# Side-chain swaps in a minibinder against a bacterial thiamine-binding protein domain

The binder covers a mostly helical surface on its target, a bacterial thiamine-binding protein domain-containing protein. Nonpolar and aromatic side chains lie there among acidic groups and lysines.

Target sequence: MNANVAIQVLPNVTDDAEVVRIVDEVLDYIKASGYKYYVGPSETSIEGDYEGLMEIVKQCQYIAVKAGCDKVYTYVKITYAPEEKILTIDEKVTKHHQN

Starting binder, 72 residues: GMSRAELRRLIELLRRDFPGAARPADVLEQGLDEDLEPGSEEAEASRRARRRALNFVLRNYADDPAMVRFLQ

Structure prediction before any mutation:
Amino acid sequence: MNANVAIQVLPNVTDDAEVVRIVDEVLDYIKASGYKYYVGPSETSIEGDYEGLMEIVKQCQYIAVKAGCDKVYTYVKITYAPEEKILTIDEKVTKHHQN
Amino acid sequence: GMSRAELRRLIELLRRDFPGAARPADVLEQGLDEDLEPGSEEAEASRRARRRALNFVLRNYADDPAMVRFLQ
């Protein structure tokens, strides 16, 4: 593992129910990708190899458009460390849920 | 449900005609040859991942002519 991303997909639609529906379709793809993930309140964290994560970021946008928006705003935070250890999702989450 | 042979044909269809489904196709293919201890946490997680991958591809491409032909 040499990367992680935090992705937030914001479909440019005015109906809140449509926003939720489109985002849920994107989340379904992420859950179907085989990568370790964590769904947060604003963004979803995903960890794995850099090339696979960039493919996921690309497909999330295509899925949002296919699901029914003409434009999507996508915010991505990337950590890329080919030679260094990156904290895993579990390591980050465990710290905040410990006593 | 879907036989092993049908699943291999689905994976081939996904790789040929649905480039956006490459990751779900990998998940499905990985599950065909796994040797995990029955009832283990790993086996259960793999089964859930395969179910999610299958449900995603069938739902997401339900209206595509190639998928419609495959499911007939």

All structures and outcomes here are computed predictions, untested by experiment.

At the start, the binder's second helix sets Arg23 against target Ser33 and Tyr35, and Pro24 against target Tyr29 and Ala32. Its third helix contributes Arg52, Phe56, Arg59 and Asn60. Every swap is made in the binder, and each trial is compared with the running best.

## Trial 1: Phe56→Trp

What does a larger aromatic ring do in the third helix?

Result: The swap is predicted to be helpful and joins the running best. Phe56 lies against target Asp28, Tyr29, Ala32 and Ile63, and tryptophan keeps all of these but Ile63 in this model. Its broader ring may cover the target helix better, though the contacts alone do not explain the gain.

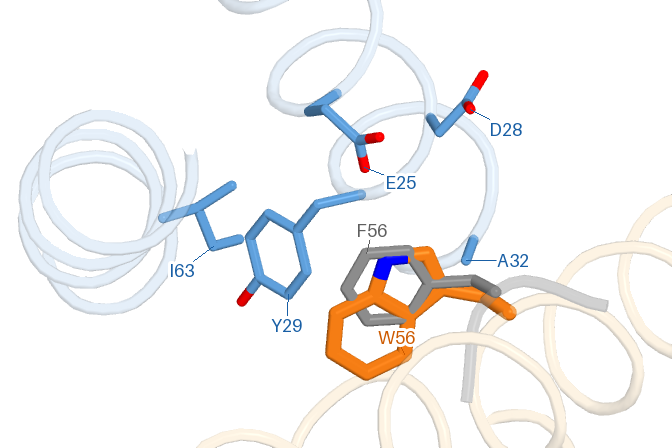
Phe56→Trp, with the old side chain in gray, the new one in orange, and target Glu25, Asp28, Tyr29, Ala32 and Ile63 in blue. These views use one predicted model apiece and draw its polar contacts as dashes; the discussion ignores those that don't recur across predictions.

## Trial 2: Arg59→Tyr

How does tyrosine fare in place of this third-helix arginine?

Result: It is predicted to be harmful, so Arg59 stays. Arginine forms salt bridges with target Glu25 and Asp28, while tyrosine finds no lasting partner. The likely cost is the loss of a positive charge beside that acidic pair.

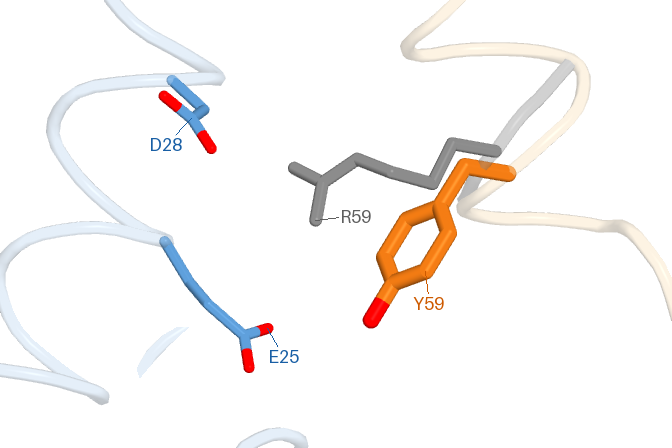
Arg59→Tyr beside target Glu25 and Asp28.

## Trial 3: Glu6→Gln, Ala22→Arg, Pro24→Leu and Ala53→Val

What comes of changing all three helices at once?

Result: The set is predicted to be helpful, and all four swaps are carried forward. Leu24 keeps proline's contacts with target Tyr29 and Ala32 and adds Ser33. Val53 rests on target Ala32, which alanine only grazes. Binder positions 6 and 22 make no consistent target contact before or after.

Elsewhere, the backbone of binder Gly20 gains a hydrogen bond to target Tyr29, and Trp56 gains one to the backbone of target Glu25. Target Ala32 loses contact with binder Trp56 but meets Arg52. Fuller nonpolar packing around Ala32 is a plausible cause, but no single swap can take the credit.

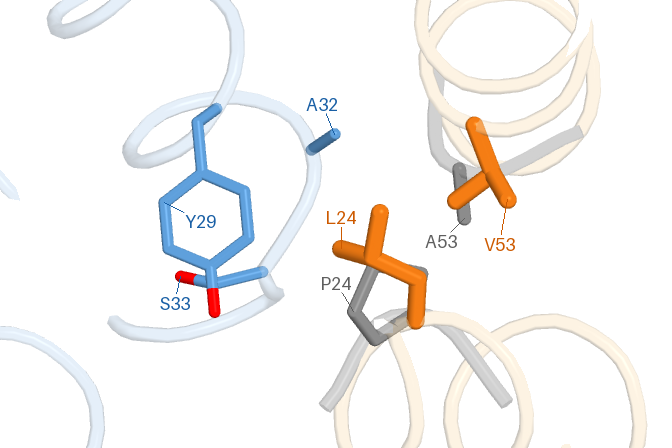
Pro24→Leu and Ala53→Val with target Tyr29, Ala32 and Ser33.

## Trial 4: Gly20→Ile, Arg23→Glu, Arg52→Glu and Val53→Met

What happens with two charge reversals and two larger side chains?

Result: Together they are predicted to be very harmful, and the running best stands. No reliable bound arrangement emerges. All four original residues touch the target: Gly20 at Tyr29, Arg23 at Ser33 and Tyr35, Arg52 at Lys31 and Ala32, and Val53 at Ala32. Crowding or added negative charge could be responsible, but the effects cannot be separated.

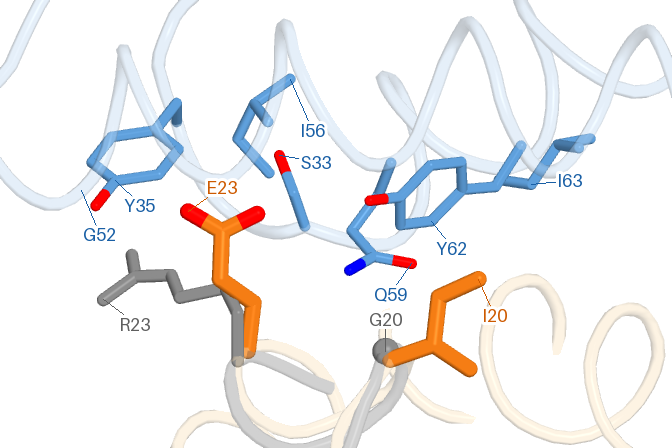
Arg23→Glu and Gly20→Ile overlaid on the earlier design's pose, near target Ser33, Tyr35, Gln59 and Tyr62.

## Trial 5: Arg23→Leu

What if this second-helix position becomes nonpolar?

Result: Leucine is predicted to be helpful and enters the running best. Arg23 touches target Ser33 and Tyr35 and hydrogen-bonds to the Ser33 backbone. Leu23 instead nestles against target Tyr35, Glu55 and Ile56. Next door, binder Arg22 now lies against Glu55 and forms a salt bridge with it.

The new packing and charge pair appear to outweigh the losses, which also include binder Gly20's hydrogen bond to target Tyr29 and Leu24's contact with target Ser33.

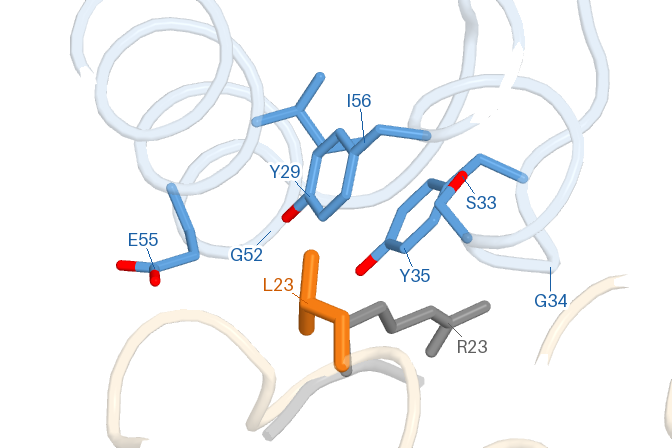
Arg23→Leu among target Ser33, Tyr35, Glu55 and Ile56.

## Trial 6: Leu23→Ile

How does leucine's isomer compare at the same site?

Result: This swap is predicted to be strongly harmful, and Leu23 is kept. Leucine fits against target Tyr35, Glu55 and Ile56, whereas the isoleucine variant cannot be placed with confidence. Isoleucine is just as large but branches nearer the backbone, which suggests that shape matters here.

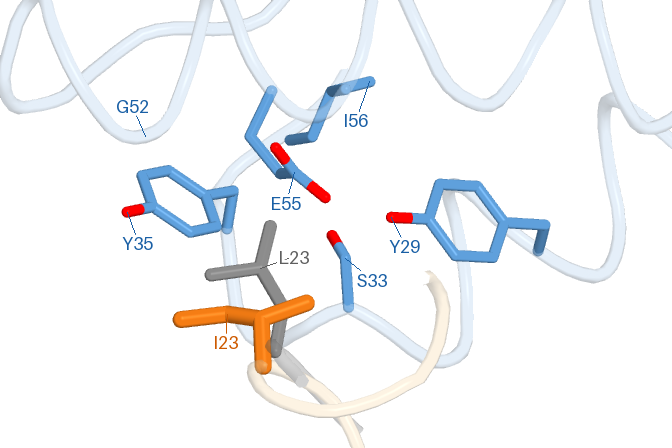
Leu23→Ile overlaid on the earlier design's pose, with target Tyr35, Glu55 and Ile56.

## Trial 7: Tyr61→Ile

What follows when this third-helix ring becomes an aliphatic side chain?

Result: The change is predicted to be very harmful and is dropped. Both residues only brush target Lys66, so their direct contacts do not explain it. Binder Trp56 does lose its hydrogen bond to the backbone of target Glu25, so Tyr61 may help position the helix.

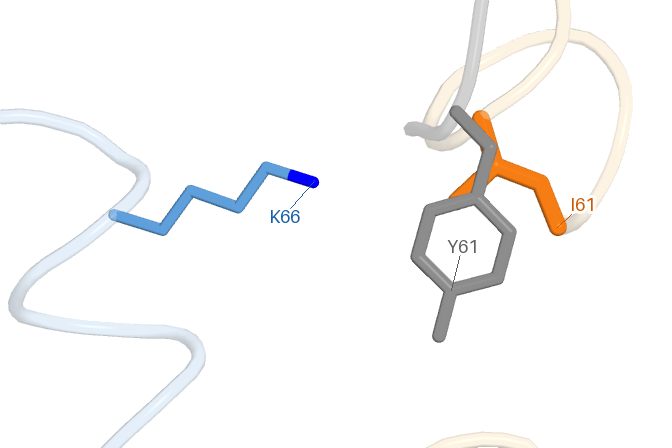
Tyr61→Ile near target Lys66.

## Trial 8: Gly20→Tyr

What does an aromatic side chain do in the loop before the second helix?

Result: Tyrosine here is predicted to be highly harmful, so Gly20 remains. Glycine lightly touches target Tyr29 and Gln59, and the variant has no dependable placement on the target. The loop may need glycine's small size or the unusual backbone angles it allows.

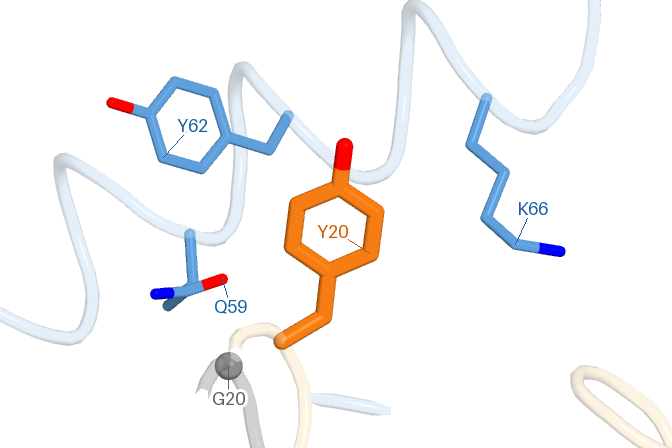
Gly20→Tyr with target Gln59, Tyr62 and Lys66.

## Trial 9: Leu24→Arg

How does a positive charge fare at this second-helix position?

Result: Leu24 stays, because arginine is predicted to be very harmful. Leucine covers target Tyr29 and Ala32, and with arginine the binder's position becomes uncertain. A long, charged side chain probably suits that ring and methyl group poorly.

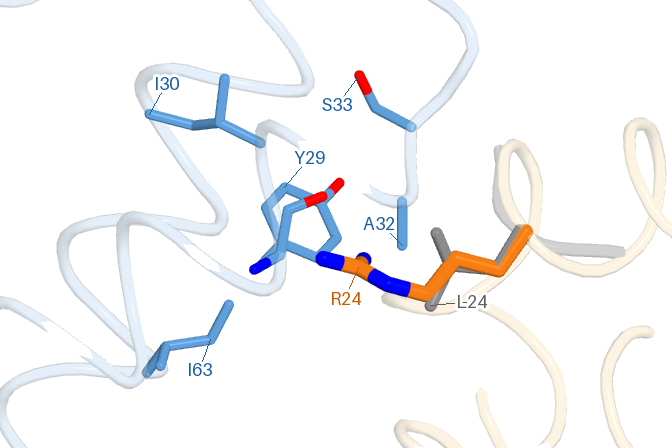
Leu24→Arg overlaid on the earlier design's pose, near target Tyr29, Ala32 and Ser33.

## Trial 10: Gly20→Gln

What about a flexible, polar side chain in the loop?

Result: It is predicted to be strongly harmful, and the running best is unchanged. Like glycine, glutamine skims target Tyr29 and Gln59, adding only a faint touch on Glu55. These contacts do not explain so large a drop, and the cause may lie in the loop's own shape.

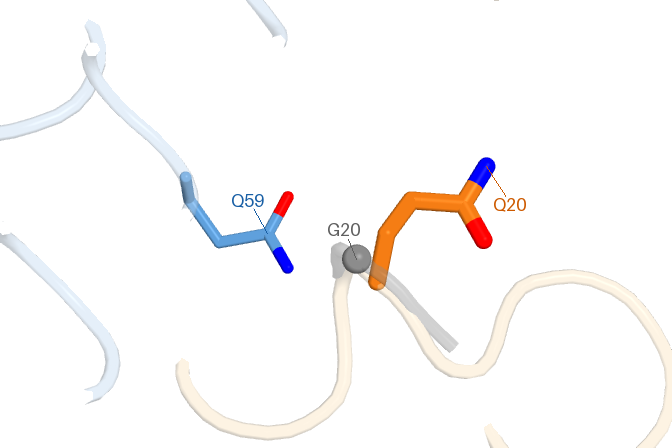
Gly20→Gln beside target Gln59.

## Trial 11: Arg59→Asp

What does reversing this third-helix charge do?

Result: The reversal is predicted to be very harmful and is not kept. Arginine pairs with target Glu25 and Asp28, while the aspartate variant yields no trustworthy complex. Aspartate would be expected to repel both, which fits a larger setback than with neutral tyrosine.

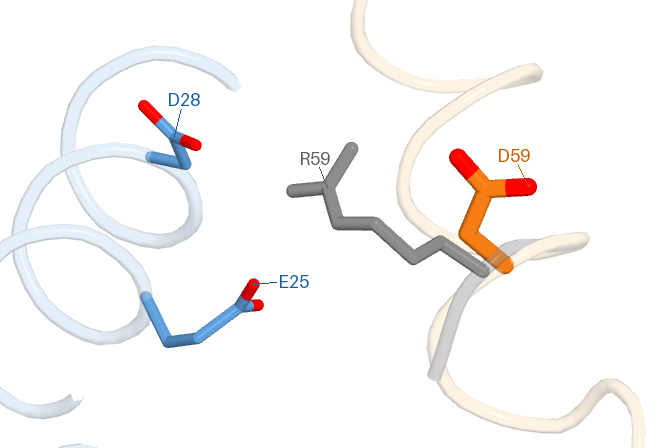
Arg59→Asp overlaid on the earlier design's pose, with target Glu25 and Asp28.

## Trial 12: Leu24→Phe

How does an aromatic ring compare with leucine here?

Result: Phenylalanine is predicted to be highly harmful, leaving Leu24 in place. Leucine's fit against target Tyr29 and Ala32 gives way to an uncertain arrangement. Being nonpolar seems insufficient, and the rigid ring may be too bulky for the space.

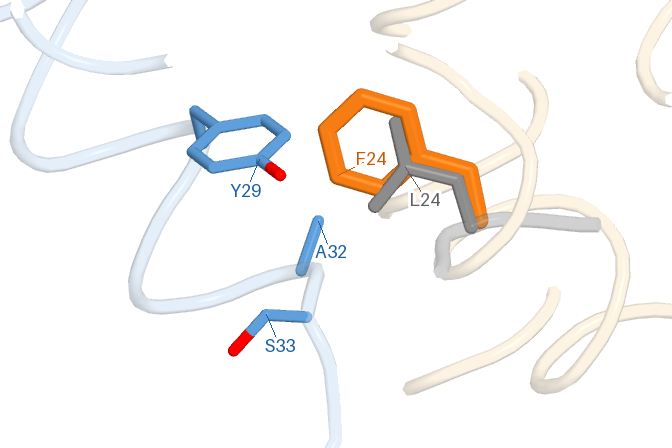
Leu24→Phe overlaid on the earlier design's pose, with target Tyr29, Ala32 and Ser33.

## Trial 13: Arg22→Lys, Leu23→Lys, Val27→His and Arg59→Tyr

What do three swaps in the second helix and one in the third do together?

Result: The combination is predicted to be very harmful, and none of it is adopted. The original residues all meet the target: Arg22 at Glu55, Leu23 at Tyr35, Glu55 and Ile56, Val27 at Ser33, and Arg59 at Glu25 and Asp28. The variant has no reliable pose to compare. Arg59→Tyr is unfavorable alone and may contribute, but each swap's share is unknown.

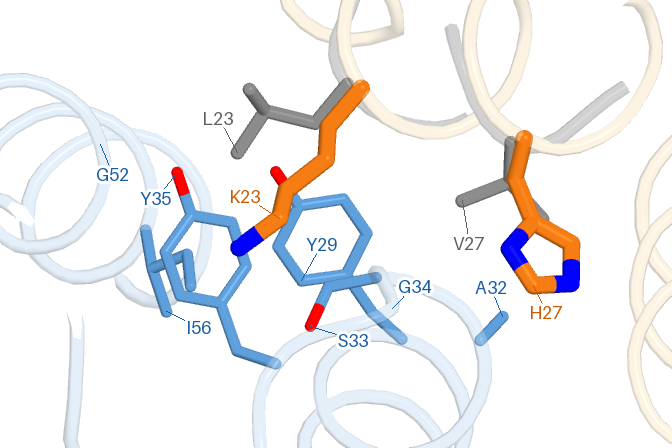
Leu23→Lys and Val27→His overlaid on the earlier design's pose, near target Ser33, Tyr35 and Ile56.

## Trial 14: Leu23→Val

What is the effect of a smaller nonpolar residue at this site?

Result: Valine is predicted to be strongly harmful, so leucine is retained. The model cannot settle where the variant sits. Valine may fall short of target Tyr35, Glu55 and Ile56, which leucine reaches. It also shares isoleucine's branching near the backbone, a feature that helices tend to disfavor.

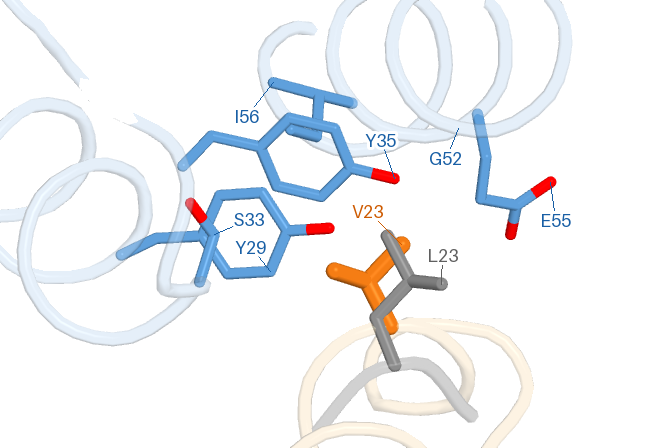
Leu23→Val with target Tyr35, Glu55 and Ile56.

## Trial 15: Gly20→Leu

How does the loop respond to leucine?

Result: The swap is predicted to be very harmful, and Gly20 stays. Where glycine grazes target Tyr29 and Gln59, leucine leans on target Tyr62 and Lys66. Binder Leu23 gains packing against target Ser33, as does Tyr61 against target Lys66, but Arg22 loses its packing against target Glu55. The new contacts may come at the price of a strained loop.

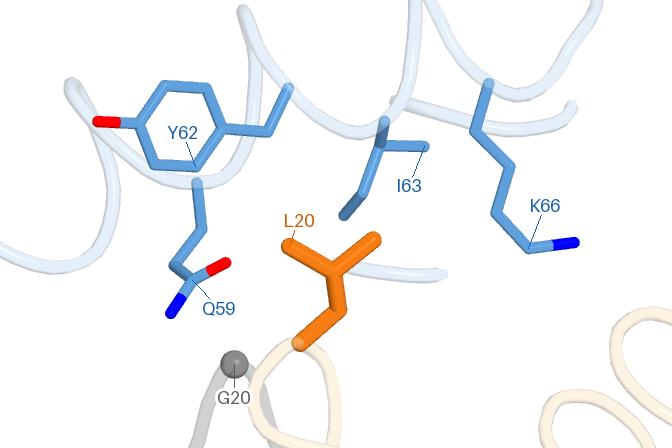
Gly20→Leu with target Gln59, Tyr62, Ile63 and Lys66.

## Trial 16: Leu24→Met

What does an unbranched side chain of similar size do here?

Result: Methionine is predicted to be harmful, though less so than arginine or phenylalanine, and Leu24 is kept. Both leucine and methionine contact target Tyr29 and Ala32. However, binder Trp56 gains target Ala32 while losing the Ile63 contact it has in the running best. Binder Trp56 and Asn60 also lose their hydrogen bonds to target Glu25. Methionine may shift how the third helix sits.

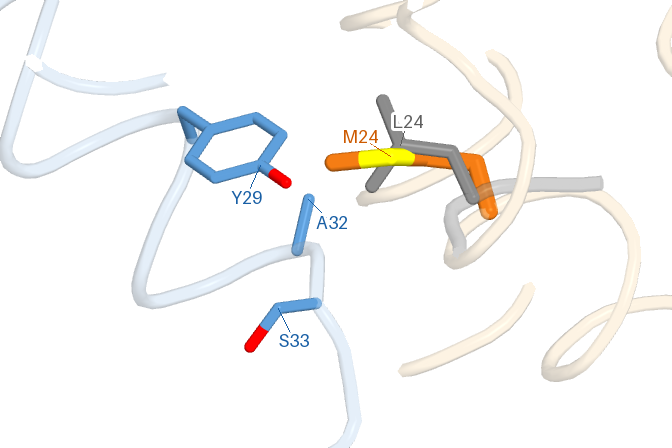
Leu24→Met with target Tyr29, Ala32 and Ser33.

## The resulting design

The overall best comes from trial 5 and is predicted to be far better than the start, with a confidently modelled interface. It carries Glu6→Gln, Ala22→Arg, Arg23→Leu, Pro24→Leu, Ala53→Val and Phe56→Trp.

Final binder: GMSRAQLRRLIELLRRDFPGARLLADVLEQGLDEDLEPGSEEAEASRRARRRVLNWVLRNYADDPAMVRFLQ

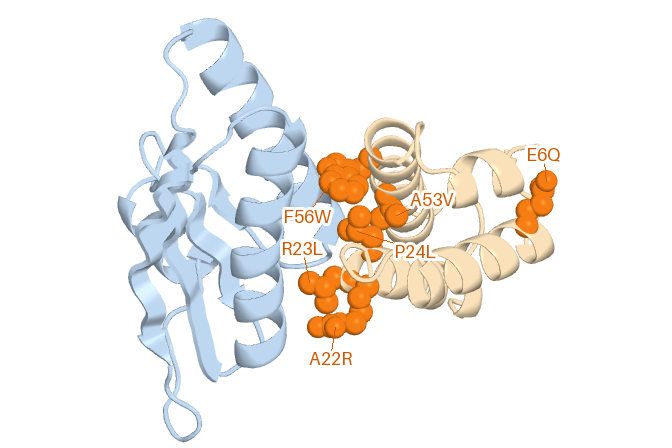
The whole final complex, with the target pale blue, the binder pale orange and side chains that differ from the start as orange spheres.

## What this target wants from a binder

The predictions favor a closely fitted nonpolar center. Leucine is preferred at binder position 23, against target Tyr35, Glu55 and Ile56, and at 24, against target Tyr29 and Ala32. At 56 they favor tryptophan, which covers target Asp28, Tyr29 and Ile63 and hydrogen-bonds to the Glu25 backbone. Binder Val27, Arg52 and Val53 add packing along target Lys31 to Ser33, though none is tested alone.

Around that center, the predictions favor complementary polar groups, most clearly binder Arg59 facing target Glu25 and Asp28. Binder Arg22 pairs with target Glu55, and Asn60 hydrogen-bonds to target Glu25 and Lys66. Binder Gly20 and Tyr61 are also favored despite their slight contact with the target.

The binder changes that the predictions advise against are larger residues at 20, isoleucine or valine at 23, arginine, phenylalanine or methionine at 24, loss of the positive charge at 59, and isoleucine at 61.